Target: small ubiquitin-related modifier (SUMO) from Papaver.

Target sequence: MGFGLRNRTCLPTNMSGVVVAEGSSSHVHITVKSNCVGDEVFFRMKRNSLLSKLINAYCELKGIQIVPSTFNTIRFVYDGTRIKPEDTPNQLGMENGAEIDCIVELIGGGY

Starting binder: MKIKYRAEFIIIYLDNDKNGDGGYIELTRSSDSYEDALKYAYNLLEIFKKSENKYKFKARIRKIEVQ

Computed backbone of the complex, before any changes:
């Protein structure tokens, strides 16, 4: 009678600005691209996990040390906005296929 | 029908974050050969083992079918 209505109501009217699709997991697939290095890096993480985890892992992979002297020369951008360490995929509205740009400013005027 | 091999390198955080998340993050790569996928996983292990006091690691290779 009403037990199967959840499947039929999986076509909701944009529940509070969040799209919960069937097959949607608590995880999201994110690609990080660099303006200096060609290889993309693919991540899978929980939607409520801190993006600092992704940033730290990317830097470990690429041999990038995030220190005060390099903080302003390397940034991670999603949809035109710089990612803060306390941001989560949910807070930024990321969905599968989200792309993060790792931008490296190497020239003196690149700040 | 095509077969790919996906390396899944799982980084497990030793400290809980403020969200109470004892979670992990995965680095993945699909390759045409098992050995390429395995090499990627070993390269990641070599890189991340330098930070073994911050992380634990697991790796696996999954055989996947692609259209």
């Amino acid at each position: 009678m009403g037990f199967g209505l959840r499947n039929r109501t999986c076509l909701p009217t944009n529940m509070s600005g969040v799209v919960v699709a069937e097959g949607s997991s608590s995880h999201v697939h994110i690609t990080v691209k660099s303006n200096c290095v060609g290889d993309e890096v693919f991540f899978r993480m929980k939607r409520n996990s801190l993006l600092s985890k992704l940033i730290n892992a990317y830097c470990e992979l690429k041999g990038i040390q995030i220190v005060p002297s390099t903080f302003n020369t390397i940034r991670f951008v999603y949809d035109g906005t710089r990612i803060k360490p306390e941001d989560t995929p949910n807070q930024l509205g990321m969905e599968n296929g989200a792309e993060i740009d790792c931008i490296v400013e190497l020239i003196g005027g690149g700040y | 029908m095509k077969i790919k091999y996906r390396a899944e390198f799982i980084i497990i955080y030793l400290d809980n974050d403020k969200n109470g998340d004892g979670g992990y993050i995965e680095l993945t790569r699909s390759s045409d050969s098992y050995e390429d996928a395995l090499k990627y996983a070993y390269n990641l292990l070599e890189i991340f083992k330098k930070s073994e006091n911050k992380y634990k690691f697991k790796a696996r290779i999954r055989k996947i079918e692609v259209q």

All structures and binding effects here are computed predictions, not experimental measurements.

## Round 1

Q: What does L27→N + L44→I do to the starting binder?

A: Predicted affinity decreases sharply. L27, on the binder's second strand, packs against target F43, and L44, on its helix, against target L61. The variant has no reliable pose. A polar amide may suit the aromatic F43 poorly, but either mutation could be responsible.

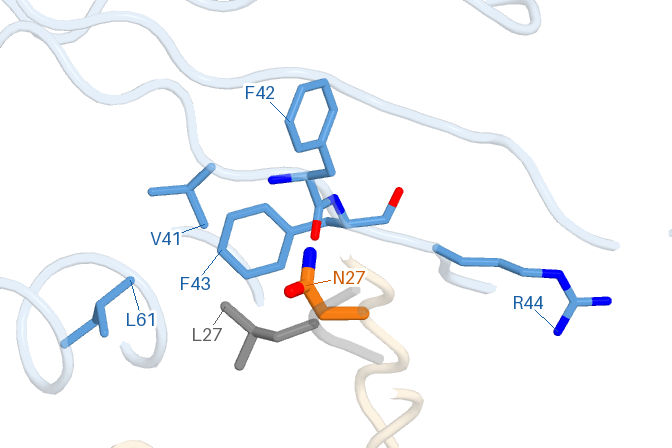
L27→N near target F43 and L61, with the old side chain gray, the new one orange and the target blue. Each close-up shows one of several predicted models, with close polar atoms joined by dashes; the text counts only contacts that most of the models share.

## Round 2

Q: What about E26→D on the second strand?

A: It is a poorer predicted binder. Both acids pair backbones with target R44, pack against it and form a salt bridge. The binder shifts, bringing its K18 against target L50. Perhaps the shorter aspartate reaches R44 only at some cost in fit.

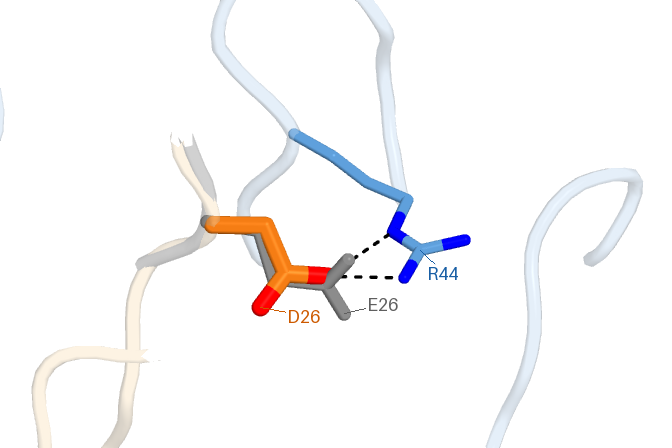
E26→D beside target R44.

## Round 3

Q: How does L44→F fare in the helix?

A: It is expected to hurt. Phenylalanine rests against target L61 as leucine does, so the contacts don't explain the loss. This spot may be sensitive to side-chain shape.

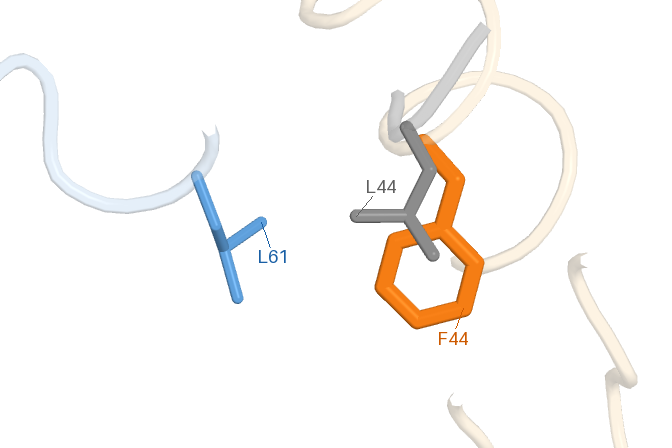
L44→F beside target L61.

## Round 4

Q: What follows from I11→S on the first strand?

A: The modelled interface deteriorates badly. I11 only grazes target A57, yet with serine no dependable pose emerges. Its hydrophobic bulk may support the binder's own fold.

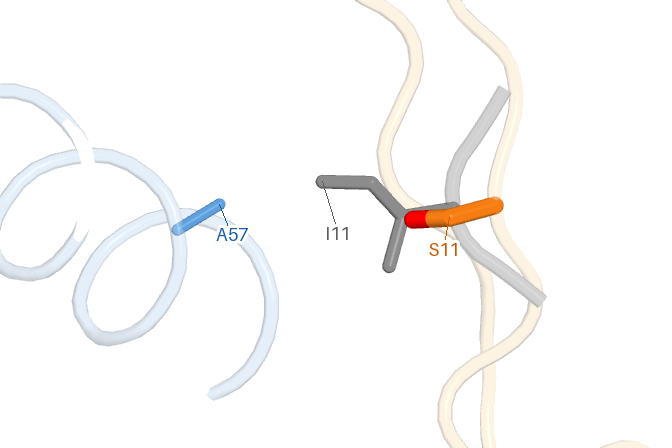
I11→S near target A57.

## Round 5

Q: What is the effect of L14→K in a loop + T28→L on the second strand?

A: Predicted affinity increases, and this becomes the baseline. L28 keeps threonine's backbone pairing with target F42 and adds packing against target R44, whose long side chain offers a nonpolar surface. Position 14 has no lasting target contact either way. The pose moves, putting binder R6 near the like-charged R44. The new packing is a plausible cause, though untested alone.

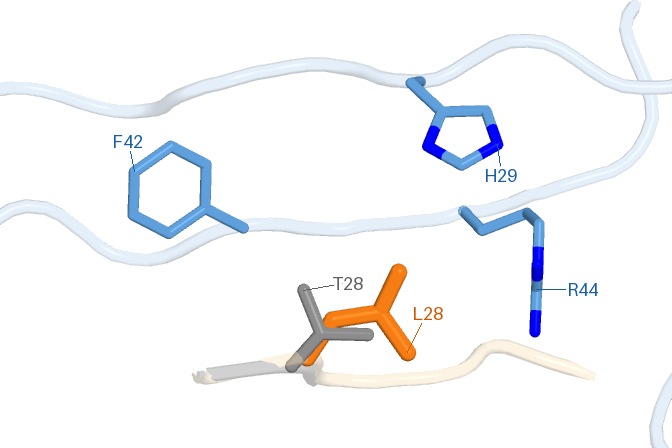
T28→L with target H29, F42 and R44.

## Round 6

Q: How does the helix mutation Y34→F compare with this baseline?

A: It is expected to be a weaker binder. Y34 packs against target N7, and without the hydroxyl that contact disappears. The binder also shifts, its D21 trading a salt bridge with target K46 for one with K53. Tyrosine's polar tip may suit the asparagine better.

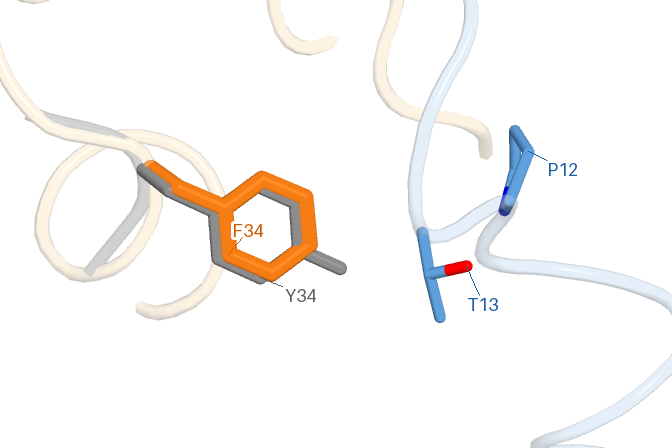
Y34→F near target P12 and T13.

## Round 7

Q: What happens with L27→Y + R29→E, both on the second strand?

A: The result is a far poorer predicted binder, with no trustworthy placement. Tyrosine may be too large for leucine's spot against target F43. R29 lies loosely by target D39, E40 and F42, where a glutamate could be repelled by the acids.

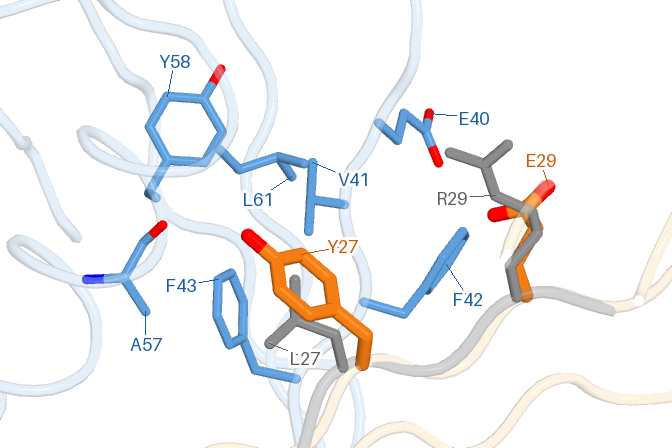
L27→Y + R29→E near target E40, F42 and F43.

## Round 8

Q: And N19→H + I25→Q + L28→I + R29→Q?

A: Predicted affinity drops steeply, and the pose is uncertain. In the baseline, loop residue N19 hydrogen-bonds to the backbone of target N48, while strand residue I25 nestles against target F43, M45 and L54. Polar glutamine seems ill suited to that hydrophobic patch, but L28's packing on target R44 and R29's charge may matter too.

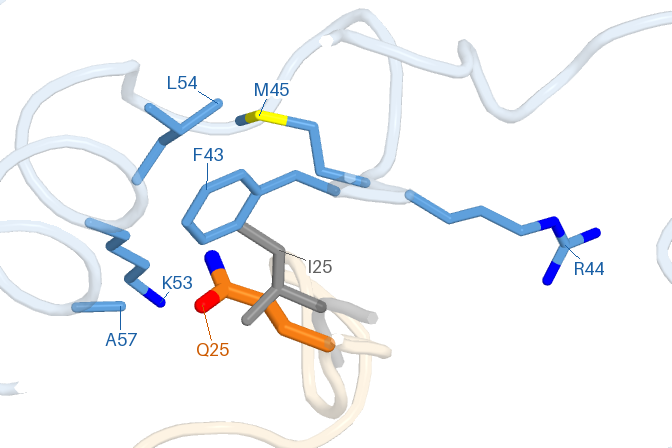
I25→Q among target F43, M45 and L54.

## Round 9

Q: Where does L27→A + R29→I + L44→W + R62→N lead?

A: The modelled interface deteriorates greatly. A27 still meets target F43, I29 packs against target D39 and V41, and W44 lies on target E60, whereas L44 brushes L61. Position 62 stays clear of the target. The shifted binder gains packing elsewhere but loses its D17 contact with target L50 and its N19 bond to target N48. New contacts need not mean a better fit.

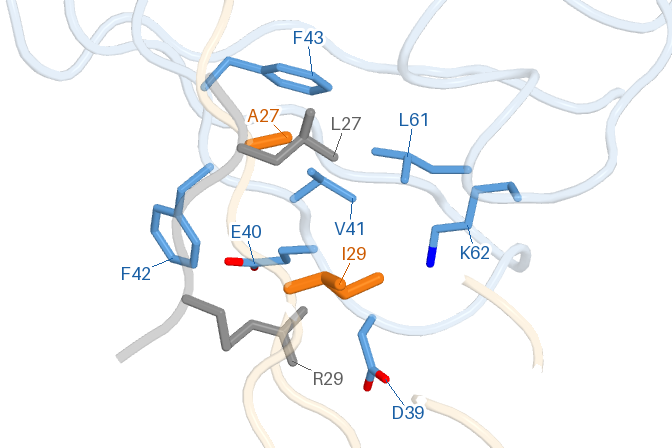
L27→A + R29→I near target D39, V41 and F43.

## Round 10

Q: What does I47→W in the helix + R62→S on the third strand do?

A: It is expected to hurt severely, and no convincing pose is found. I47 packs against target L61, where tryptophan may be too bulky. R62 has no regular target partner in this baseline, though its replacement could contribute.

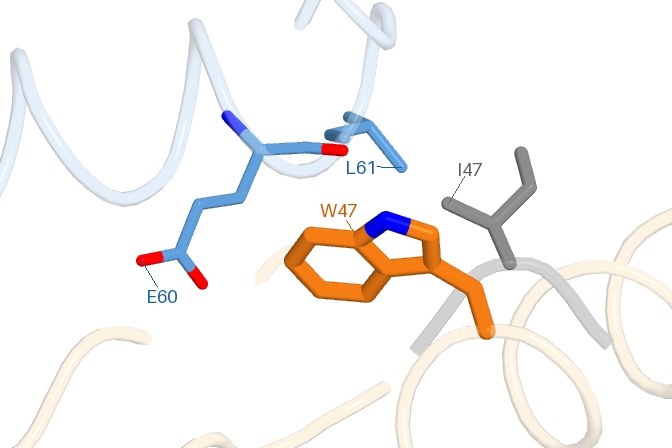
I47→W beside target E60 and L61.

## Round 11

Q: How does G23→A + E26→A + R60→Q + I61→A turn out?

A: Predicted affinity falls a long way, leaving the pose unresolved. Alanine cannot form E26's salt bridge to target R44, which may outweigh removing R60's positive charge near that arginine. G23 and I61 only skim target K53 and R8, respectively, but could matter for the binder's loop shape and core.

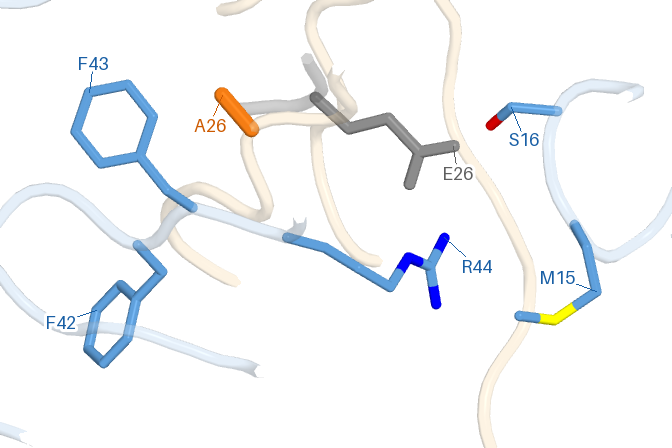
E26→A near target F42 and R44.

## Round 12

Q: What comes of Y42→L in the helix?

A: Predicted affinity is essentially unchanged, and the baseline stays. Tyrosine's faint contact with target L5 goes. As the pose moves, binder D21 switches from target K46 to K53, and hydrogen bonds from binder N19 to target N48 and binder Y55 to target E60 are lost. These contacts appear dispensable here.

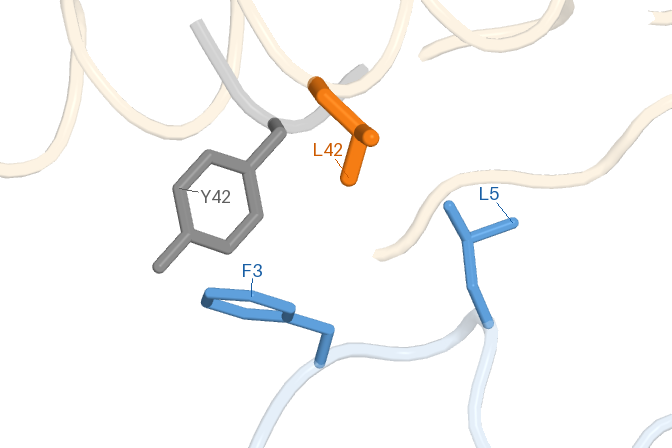
Y42→L near target F3 and L5.

## Round 13

Q: What about A41→F + Y42→F + I47→F + K63→Y?

A: This is expected to be a much weaker binder, and it cannot be placed reliably. Helix residues A41 and Y42 just reach target L5, and strand residue K63 target T9; only I47 packs firmly, against target L61. The added rings may crowd that contact or the binder's core.

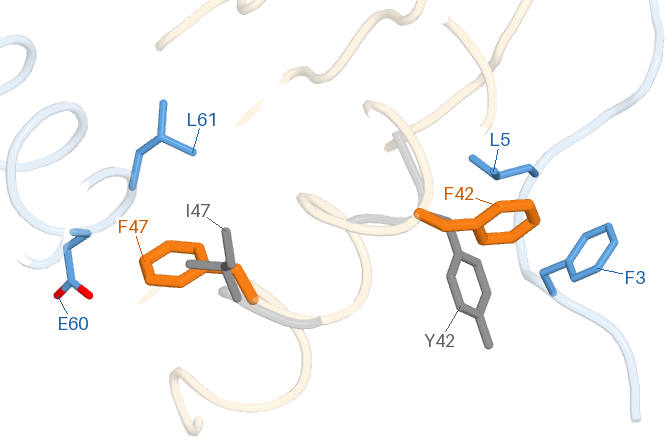
I47→F + Y42→F near target L5, E60 and L61.

## Round 14

Q: How does I10→R on the first strand fare?

A: It is a better predicted binder and becomes the baseline. Neither side chain keeps a contact with the target. The pose shifts and binder D17 leaves target L50, so the contacts offer no explanation for the gain.

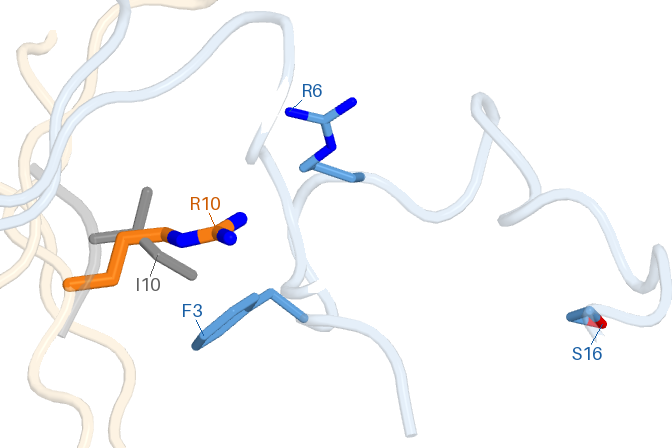
I10→R with target F3, R6 and S16.

## Round 15

Q: What does L27→K + I47→Q do to the new baseline?

A: The modelled interface deteriorates sharply, with no credible pose. The binder's hydrophobic contacts with target F43 and L61 are handed to a charged and a polar residue. Both would probably be costly to shield from water there.

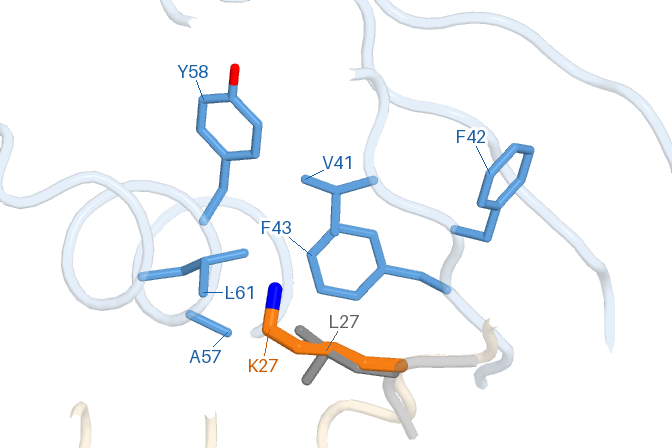
L27→K near target F43, Y58 and L61.

## Round 16

Q: What is the effect of E8→L on the first strand?

A: Predicted affinity decreases. E8 forms a salt bridge with target R44, while leucine finds no partner. In the shifted pose, binder E26 stops packing against R44 and binder R6 moves away from it. The acid probably helps hold that arginine in place.

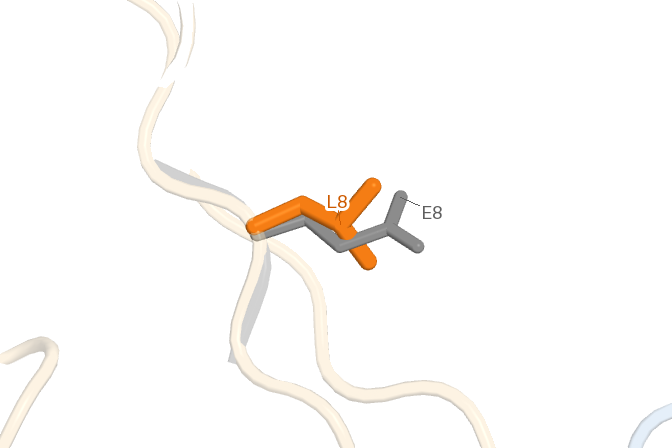
E8→L, with no target residue close enough to draw.

## Round 17

Q: How does Y13→F + I25→V + L45→A + A59→S compare?

A: The modelled interface improves, and these mutations join the baseline. On the first strand, F13 gives up tyrosine's hydrogen bond to the backbone of target K53, but still packs on K53 and adds target N56. V25 keeps target F43 and M45 and exchanges L54 for K53. Positions 45 and 59 make no sustained target contact.

The binder repositions so that its D17, Y24 and Y55 pack against target L50, K46 and E60, respectively. Slightly smaller side chains may let it sit closer, but no single mutation can be credited.

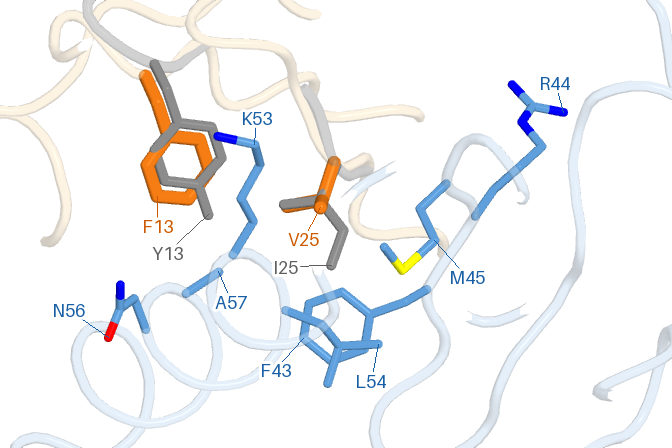
I25→V + Y13→F with target F43, M45, K53 and N56.

## Round 18

Q: What follows from G23→D + L27→G + F48→Y + E52→D?

A: It is a much poorer predicted binder. D23 gains a hydrogen bond to target S49 and a salt bridge to target K53. Y48 stays on target E60 and swaps packing against target A57 for a bond to its backbone, while position 52 remains out of contact.

However, G27 hardly reaches target F43, and the shifted binder loses E8's bridge to target R44 and F13's contact with target N56. The polar gains, and new packing by binder I11 and L44, apparently cannot compensate.

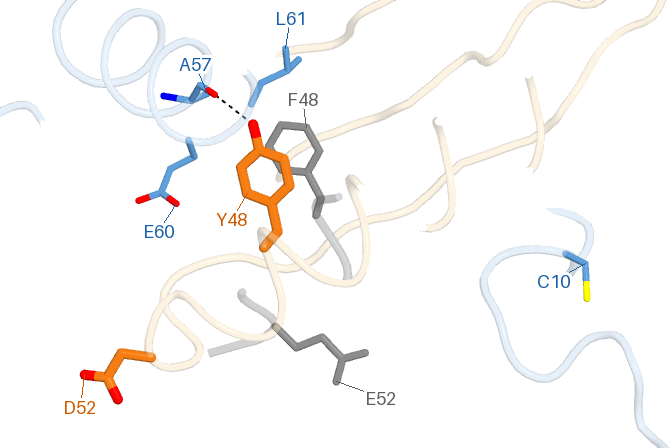
F48→Y + E52→D near target A57, E60 and L61.

## Round 19

Q: What does K56→A + K58→E do on the third strand?

A: Predicted affinity stays about level, so the baseline is kept. Neither lysine has a stable target contact, nor does A56. The pose shifts and E58 forms a salt bridge with target R6, perhaps too exposed to water to add much.

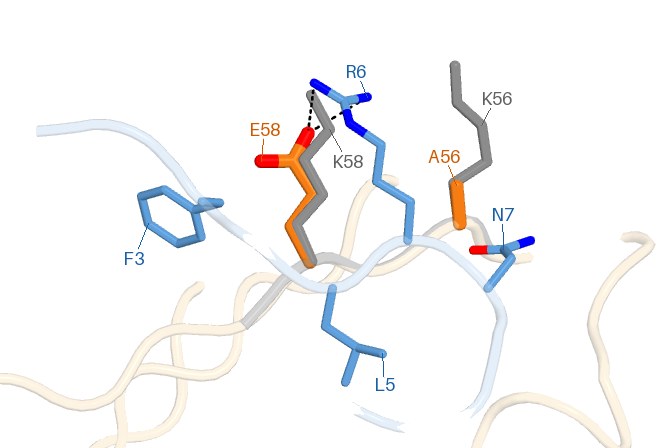
K58→E + K56→A near target L5, R6 and N7.

## What the predictions favor

The best design comes from round 17 and carries I10→R + Y13→F + L14→K + I25→V + T28→L + L45→A + A59→S. It is a far better predicted binder than the start, with a confidently modelled interface.

Final binder: MKIKYRAEFRIIFKDNDKNGDGGYVELLRSSDSYEDALKYAYNLAEIFKKSENKYKFKSRIRKIEVQ

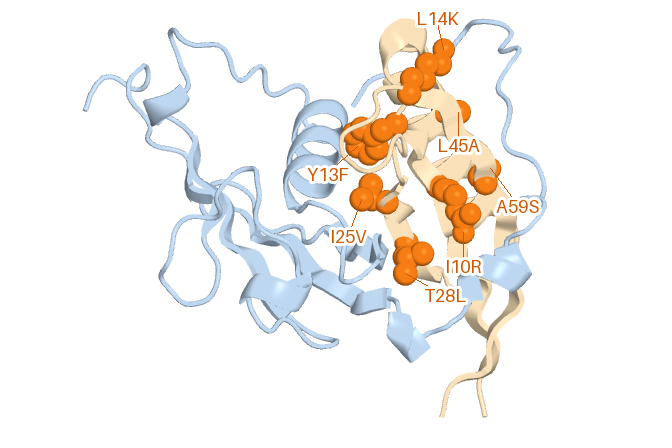
The final complex, with the target pale blue, the binder pale orange and the mutated side chains as orange spheres.

The predictions favor a binder strand whose positions 26 and 28 pair backbones with target R44 and F42. Modest hydrophobic side chains, V25 and L27, cover target F43 and M45. Around target R44, they favor glutamates at binder positions 8 and 26, with L28 alongside.

Against the target's helix, binder F13 packs on K53 and N56, I47 on L61, and F48 on A57 and E60, while binder D17 forms a salt bridge with K53. The predictions also favor keeping binder I11, Y34 and L44.

They disfavor shortening E26, removing E8's charge, or making position 25 polar. Every replacement of L27 or I47 accompanies a large predicted loss, although that evidence, like the evidence on position 25, comes from combined mutations. Extra salt bridges at the rim bring no evident predicted gain.